The target was a thioesterase family protein from Bacteroidales.

Target sequence: MTNLKAFQDYYPEAFGHCFGCGAENPHGLHIKSYWNDDANDATIAFYTPQPYHTGGYPGYVYGGLIAAILDCHGNGTAAAAGYRFHGRAMGSLPALRYVTASLQLDYLKPTPMGMTLELHARILEVTARKVRMELWLTAAGVVTVKAQMVSVALPPSP

Starting minibinder sequence: DPLRAQYNSPAARELRDKFLSAYSQKDPKALEFLKEFLGVLVSGLKSQSARIRGAHEFEQFIRENIIDNGMSISFDEAFERFLQ

Co-folded model of the target and the binder:
Amino acid sequence: MTNLKAFQDYYPEAFGHCFGCGAENPHGLHIKSYWNDDANDATIAFYTPQPYHTGGYPGYVYGGLIAAILDCHGNGTAAAAGYRFHGRAMGSLPALRYVTASLQLDYLKPTPMGMTLELHARILEVTARKVRMELWLTAAGVVTVKAQMVSVALPPSP
Amino acid sequence: DPLRAQYNSPAARELRDKFLSAYSQKDPKALEFLKEFLGVLVSGLKSQSARIRGAHEFEQFIRENIIDNGMSISFDEAFERFLQ
Repeated sequence: MTNLKAFQDYYPEAFGHCFGCGAENPHGLHIKSYWNDDANDATIAFYTPQPYHTGGYPGYVYGGLIAAILDCHGNGTAAAAGYRFHGRAMGSLPALRYVTASLQLDYLKPTPMGMTLELHARILEVTARKVRMELWLTAAGVVTVKAQMVSVALPPSP
Repeated sequence: DPLRAQYNSPAARELRDKFLSAYSQKDPKALEFLKEFLGVLVSGLKSQSARIRGAHEFEQFIRENIIDNGMSISFDEAFERFLQ
């Protein structure tokens, strides 16, 4: 059986309480990120907004939710990139965890409600402490939001 | 249809029964059984991204129609609606 284990599933329990991607947060969005099949430093996640995730105009997704889901997909991508950069297996200790240093979003078109969104990242640069990437979101094949992101590694934890 | 073949497999049927039993007892293992069932269900899809998307979409459908709404429909009904 193929094991569908997302980057976020490797997070230690101590880091599992994030609203966006934490497996241990029952009220969370539970973003799950994976290497893309066409992996040229690309990752993918899927997210289906609930009706209460609407923006001020019904039928379109709240821009703050979009920022939250892209942020968590980006940091998951950064963790995967960081483990690969160091030649380490995902989830190996000491844990590699990343936080957002910058996230710049361009909202190009309204994102419609009522469908599964694709979250994409492409890794642009990896150093010992930084991962720089581009992100984008598609709804029914249409790119509606793009972003540039820098994630930085937290100090090692126990 | 590769999804229907896997849905009707003995492994998938067993995992659905385990999920329903654990869910009715409020056992946190229910989510483990659901995740395992989803893996079996999508195993016939040709690409990793298709398997990931399919598992995500059916899990969301199950949460909306069975878990969040107090078992308002059966797995069989949910699956048939999902296939359309």

All structures and changes in binding described here were computed predictions, not laboratory measurements.

The first variant, with valine in place of the binder's Ser49, was predicted to bind more strongly. Serine, on helix 4, had only grazed the target's Asp37 and Phe46, whereas valine rested against its Asn36 and Ile44. A branched, nonpolar side chain probably suited the neighbouring isoleucine better than a small hydroxyl group did. This variant became the parent, the design on which further replacements were made.

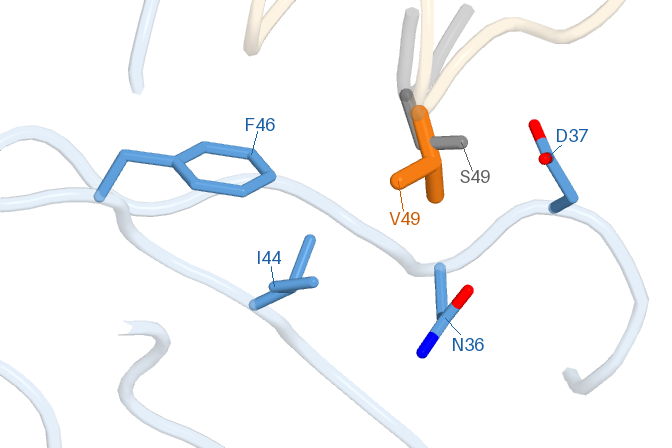
Valine in place of Ser49 near the target's Asn36, Asp37, Ile44 and Phe46, with the old side chain gray, the new one orange and target residues blue. Only one of the repeated predictions is pictured each time, with dashes for its possible hydrogen bonds; some don't hold up in repeat predictions, and the text doesn't count them.

Next came proline in place of Lys35 on helix 3, with arginine in place of Gln48, lysine in place of Val49 and tyrosine in place of His56 on helix 4. The modelled interaction got stronger. Arg48 formed a salt bridge with the target's Asp38. Lys49 lay along the target's Ile44 and Phe46 and paired with its Glu118, showing how lysine can offer both a hydrocarbon stem and a charged tip. Tyr56 kept histidine's contacts with the target's Phe46 and Tyr47, added Thr116 and hydrogen bonded to the backbone of Thr48.

Pro35 gave up a salt bridge with the target's Asp9 but removed a positive charge from beside the target's Lys32, which now paired with the binder's Glu59. Better charge matching may have contributed, although no single replacement could be credited. All four were carried forward.

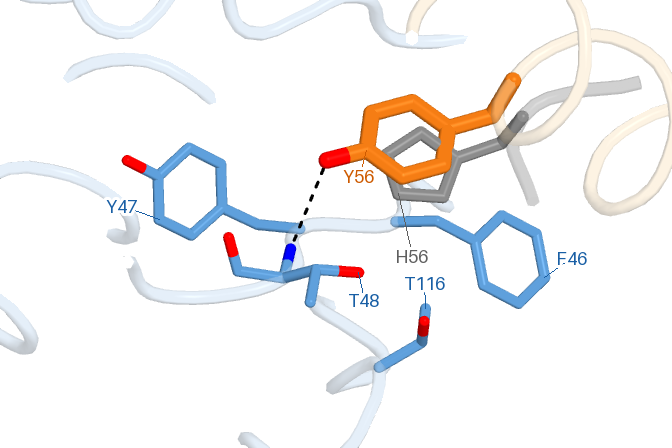
Tyrosine in place of His56, with the target's Phe46, Tyr47, Thr48 and Thr116.

A variant combining isoleucine in place of Val42, arginine in place of Lys49, threonine in place of Ile52 and methionine in place of Glu64 had far weaker predicted binding. It could not be placed reliably on the target, so only the old contacts offered clues. Val42 and Glu64 had been marginal to the interface, but Ile52 had sat against the target's Tyr34 and Phe46, and Lys49 had supplied both packing and a salt bridge. A smaller, more polar residue facing two aromatic rings was one plausible cause. The parent was retained.

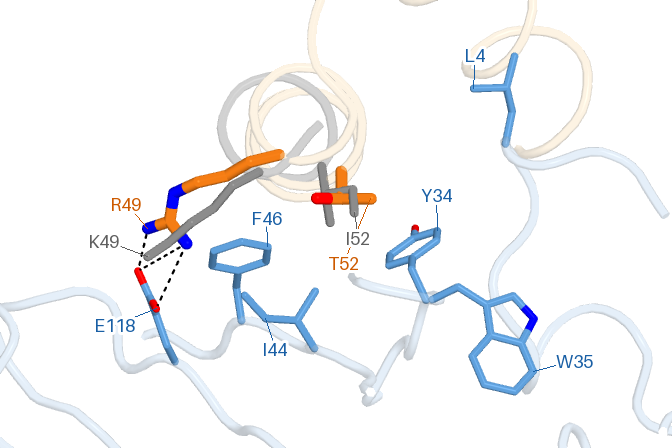
Threonine in place of Ile52 and arginine in place of Lys49, with target residues including Tyr34, Ile44, Phe46 and Glu118.

Glutamate in place of Ala11, asparagine in place of Lys26 and alanine in place of Leu31 were together predicted to be neutral. Ala11, on helix 2, had merely brushed the target's Met1. Neither Lys26 in a loop nor Leu31 on helix 3 had a persistent contact in this parent, and the new residues made none. With so little altered at the interface, the result was unsurprising, and the replacements were not kept.

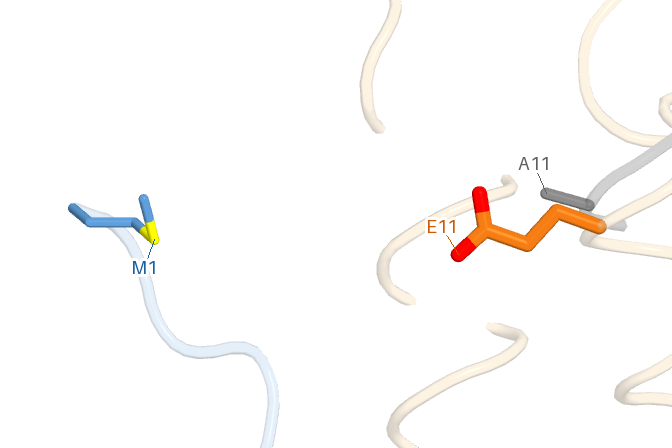
Glutamate in place of Ala11, with the target's Met1.

With asparagine in place of Lys49 and glutamine in place of Glu64, both on helix 4, the modelled interaction got weaker. The short, uncharged asparagine lost the salt bridge with the target's Glu118 and only skimmed its Asn36, Ile44 and Phe46. Position 64 stayed in slight contact with the target's Gln50, so the loss of lysine's reach and charge seemed the likelier cause. A hydrogen bond gained between the binder's Glu57 and the target's Thr116 apparently did not compensate, and the parent stood.

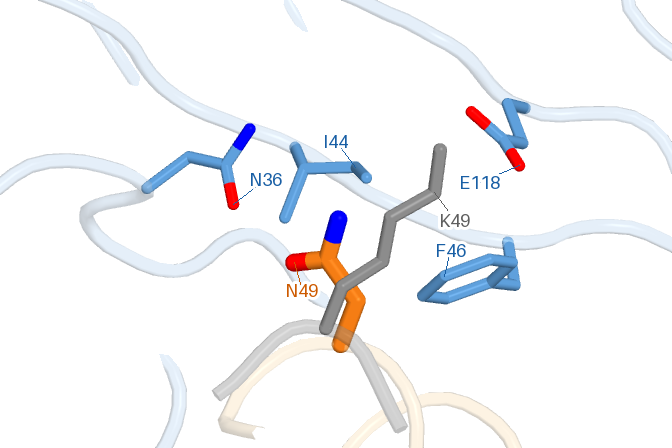
Asparagine in place of Lys49, with the target's Asn36, Ile44, Phe46 and Glu118.

Aspartate in place of Glu32, glutamine in place of Glu36 and leucine in place of Arg81 were jointly predicted to boost binding. The first two, on helix 3, faced the target's N-terminal segment. Asp32 formed a salt bridge with Lys5 there, which the longer glutamate had not made, and Gln36 turned a glancing contact with Asn3 into a closer fit. Position 81, on helix 5, had no regular target partner before or after. The contacts thus pointed to helix 3 without proving its role. This variant became the parent.

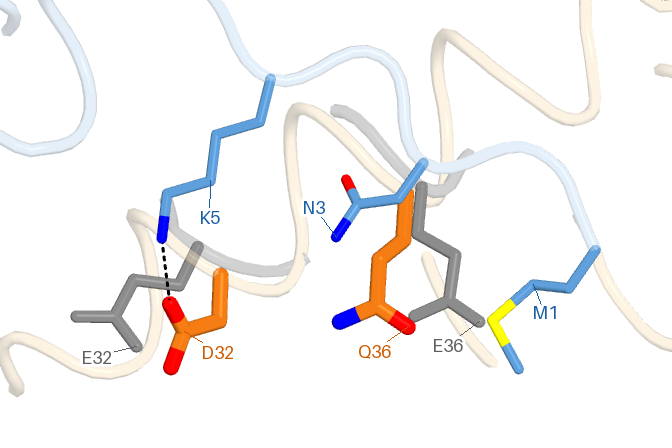
Glutamine in place of Glu36 and aspartate in place of Glu32, with the target's Met1, Asn3 and Lys5.

Serine in place of Asp27, tyrosine in place of Leu31 and isoleucine in place of Val42 were predicted to be strongly deleterious as a set. In the current parent, Leu31 on helix 3 nestled against the target's Ala14 and Phe15, and the loop residue Asp27 lightly touched that same phenylalanine. Neither successor held these contacts. Ile42 pressed more closely on the target's Leu4, but a backbone hydrogen bond between Leu4 and the binder's Pro35 disappeared. The larger side chains may have unseated helix 3, and the variant was discarded.

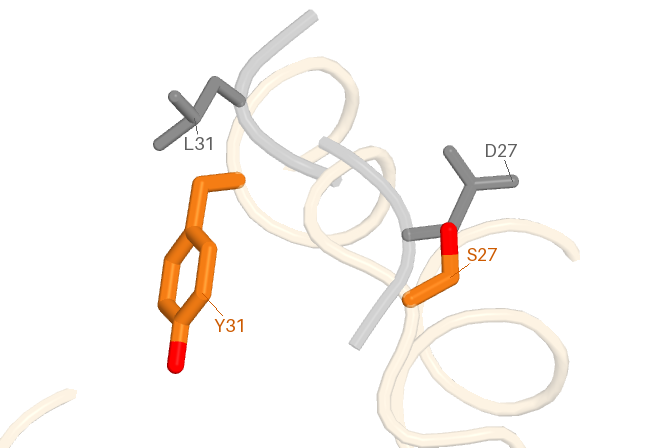
Tyrosine in place of Leu31 and serine in place of Asp27, with the old binder laid onto the new pose and no target residue close enough to draw.

Another variant carried leucine in place of Ala30, threonine in place of Ile52, tyrosine in place of Ala55 and methionine in place of Ile67. Predicted binding was much weaker, and no dependable bound arrangement emerged. Ala30 on helix 3 had rested on the target's Phe15, and Ala55 on helix 4 had just reached its Leu4, so larger residues may have crowded both sites. Ile67 had made no lasting contact. Threonine at position 52 had now appeared in two severe predicted losses, which made it suspect, though it was never tested alone. None of these replacements was kept.

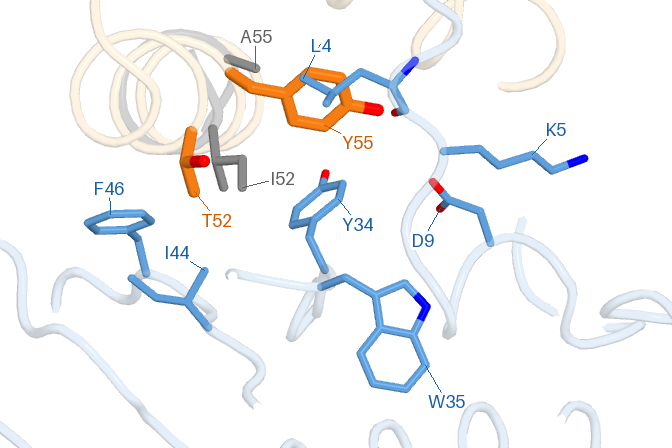
Threonine in place of Ile52 and tyrosine in place of Ala55, laid onto the parent's pose, with target residues including Leu4, Tyr34 and Phe46.

The combination of aspartate in place of Phe19, histidine in place of Tyr23 and histidine in place of Arg63 was predicted to diminish binding. Tyr23 on helix 2 had leaned on the target's Phe15, and Arg63 on helix 4 on its His30. The shorter histidines maintained neither contact, and the backbone bond from the binder's Pro35 to the target's Leu4 was lost again. Phe19 had no consistent target contact, but exchanging its ring for a charge might have disturbed the binder's own packing. The parent was unchanged.

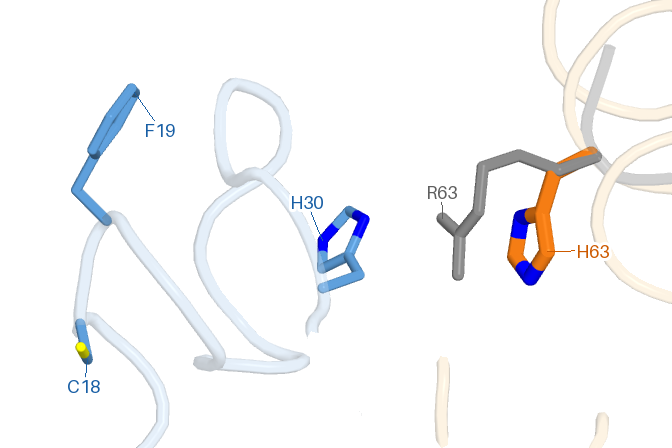
Histidine in place of Arg63, with the target's Cys18, Phe19 and His30.

Methionine in place of Gly39, together with serine in place of Asp68, was predicted to be harmful. Gly39 on helix 3 had scarcely met the target's Thr2 and Leu4, while methionine made fuller contact with its Met1 and Leu4. Position 68 engaged the target in neither design. Although the binder's Glu57 gained a hydrogen bond to the target's Thr116, its Pro35 lost the backbone bond to Leu4. The added side chain may have held the two backbones apart, costing more than its packing was worth. The variant was set aside.

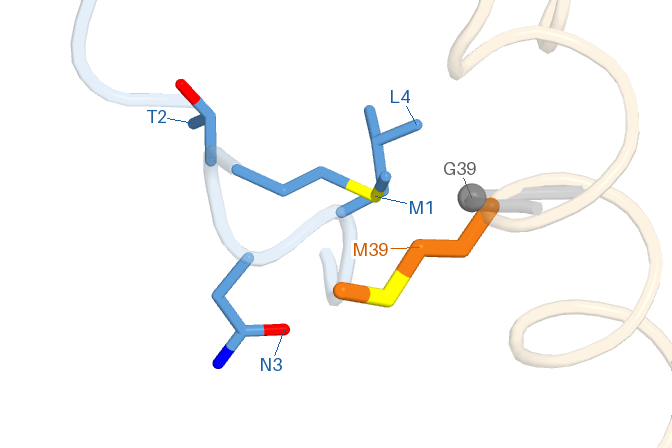
Methionine in place of Gly39, with the target's Met1, Thr2, Asn3 and Leu4.

When helix 4 received arginine in place of Glu59 and lysine in place of Glu64, predicted binding was stronger. The contacts did not readily explain this. Arg59 lay against the target's Lys32, where glutamate had formed a salt bridge, and Lys64 lost a faint contact with the target's Gln50. The binder's Ile52 did gain packing against the target's Ile44, perhaps through a small adjustment of the helix. Both replacements passed into the new parent.

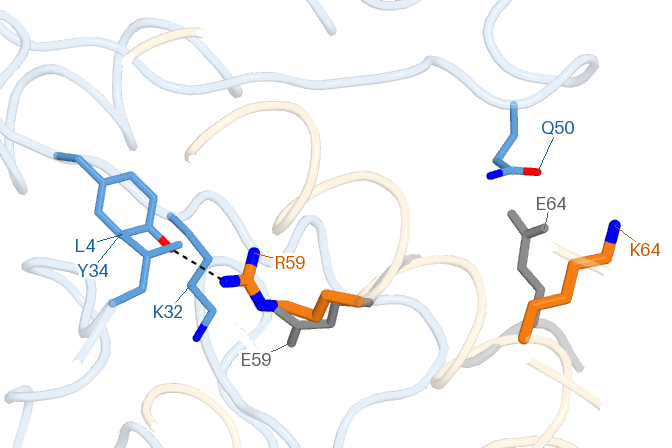
Arginine in place of Glu59 and lysine in place of Glu64, with the target's Leu4, Lys32, Tyr34 and Gln50.

Glycine in place of Ala12, threonine in place of Val42 and glutamate in place of Ala50 were predicted to be harmless but brought no gain. Positions 12 and 50, on helices 2 and 4, lacked stable target contacts in either form. Threonine, which resembles valine in size and shape, preserved the light touch of helix 3 on the target's Leu4. The parent was retained.

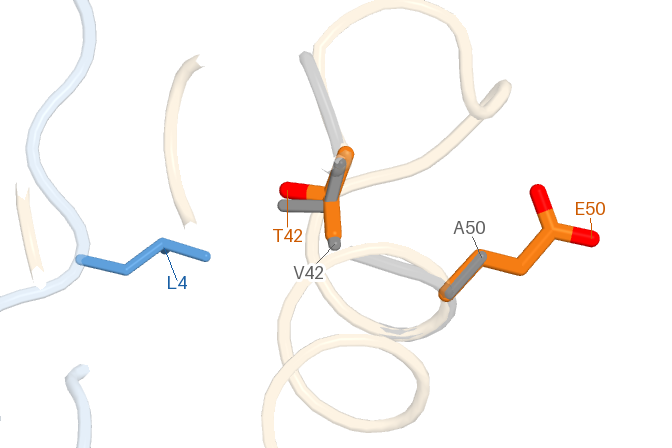
Threonine in place of Val42 and glutamate in place of Ala50, with the target's Leu4.

With histidine in place of Gln36, isoleucine in place of Gly39 and isoleucine in place of Ala55, the modelled interaction got far weaker. His36 lost glutamine's slight contacts with the target's Thr2 and Asn3. Both isoleucines stayed near the target's Leu4, but the binder shifted: its Asp32 lost the salt bridge to Lys5, and its Pro35 lost both packing and the backbone bond to Leu4. As in earlier variants, added bulk around this target leucine seemed to displace the binder, although the replacements were not separated. They were not carried forward.

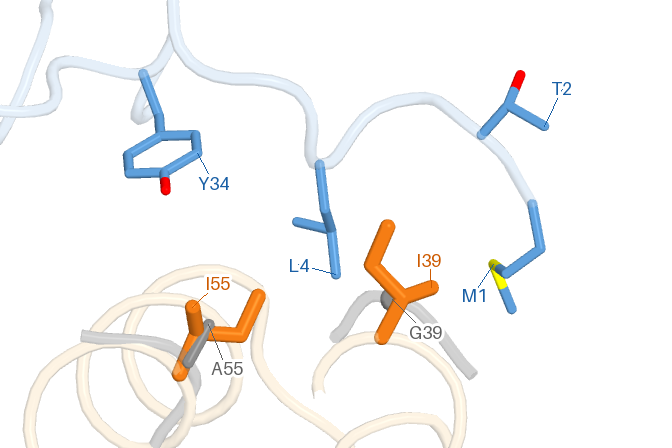
Isoleucine in place of both Gly39 and Ala55, with the target's Met1, Thr2, Leu4 and Tyr34.

Lysine in place of Arg13 and leucine in place of Tyr23 on helix 2, combined with methionine in place of both Phe75 and Leu83 on helix 5, were predicted to be beneficial. None of the new residues consistently met the target. Tyr23's marginal contact with the target's Glu24 vanished, as did the packing of the binder's Ile52 against the target's Ile44. The contacts therefore did not account for the gain, and an effect within the binder's fold remained conjecture. This variant became the parent.

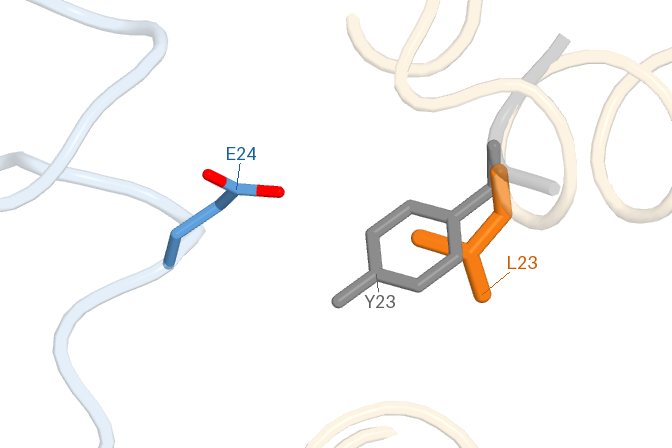
Leucine in place of Tyr23, with the target's Glu24.

Proline in place of Met71 left predicted binding about the same. This loop position had no settled contact with the target before or after, and the loop presumably accommodated proline's restricted backbone. The binder's Arg59 no longer rested on the target's Lys32, which suggested that this contact mattered little. The replacement was not adopted.

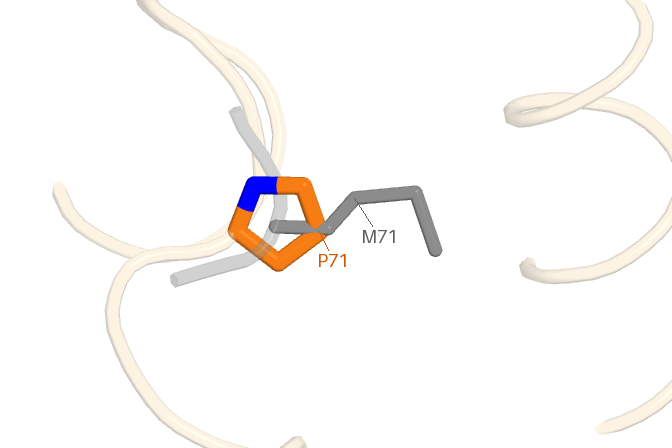
Proline in place of Met71, with no target residue close enough to draw.

The best design overall was therefore the parent that had acquired Lys13, Leu23, Met75 and Met83, on top of the inherited Asp32, Pro35, Gln36, Arg48, Lys49, Tyr56, Arg59, Lys64 and Leu81. Its predicted binding was far stronger than that of the starting design, and its interface was modelled with confidence.

Final minibinder sequence: DPLRAQYNSPAAKELRDKFLSALSQKDPKALDFLPQFLGVLVSGLKSRKARIRGAYEFRQFIRKNIIDNGMSISMDEAFELFMQ

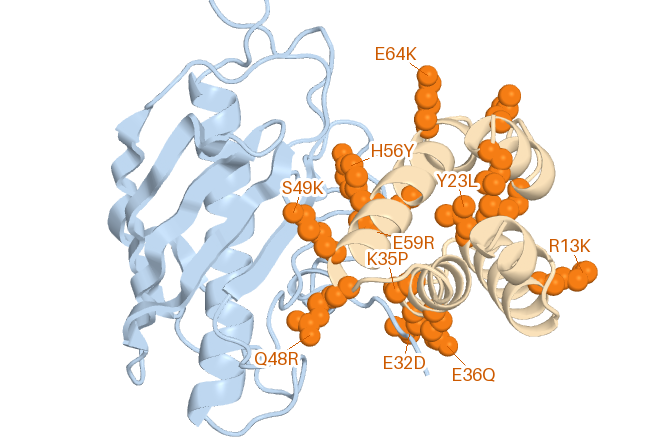
The whole final complex, with the target pale blue, the binder pale orange and side chains that differ from the start shown as orange spheres.

For this target, the predictions favored a binder whose helix 4 covered the surface around the target's Phe46 and made polar contacts at its edges. This meant a nonpolar Ile52 against the target's Tyr34 and Phe46, Arg53 alongside it, and an aromatic Tyr56 that also hydrogen bonded to the target's Thr48. Long, positive side chains suited binder positions 48 and 49, where they reached the target's Asp38 and Glu118. Farther along the helix, Arg63 hydrogen bonded to the target's His30 and the backbone of Ala23. On helix 3, the favored arrangement put an aliphatic Leu31 against the target's Ala14 and Phe15, an acidic Asp32 beside its Lys5, and Pro35 close enough to bond backbone to backbone with its Leu4.

The predictions disfavored variants with bulky residues at binder positions 39 and 55, shorter polar residues at 49, 52 or 63, or tyrosine at 31, although each of these was tested only alongside other replacements. The most consistent warning was loss of the backbone hydrogen bond to the target's Leu4, which accompanied weaker predicted binding each time it was seen.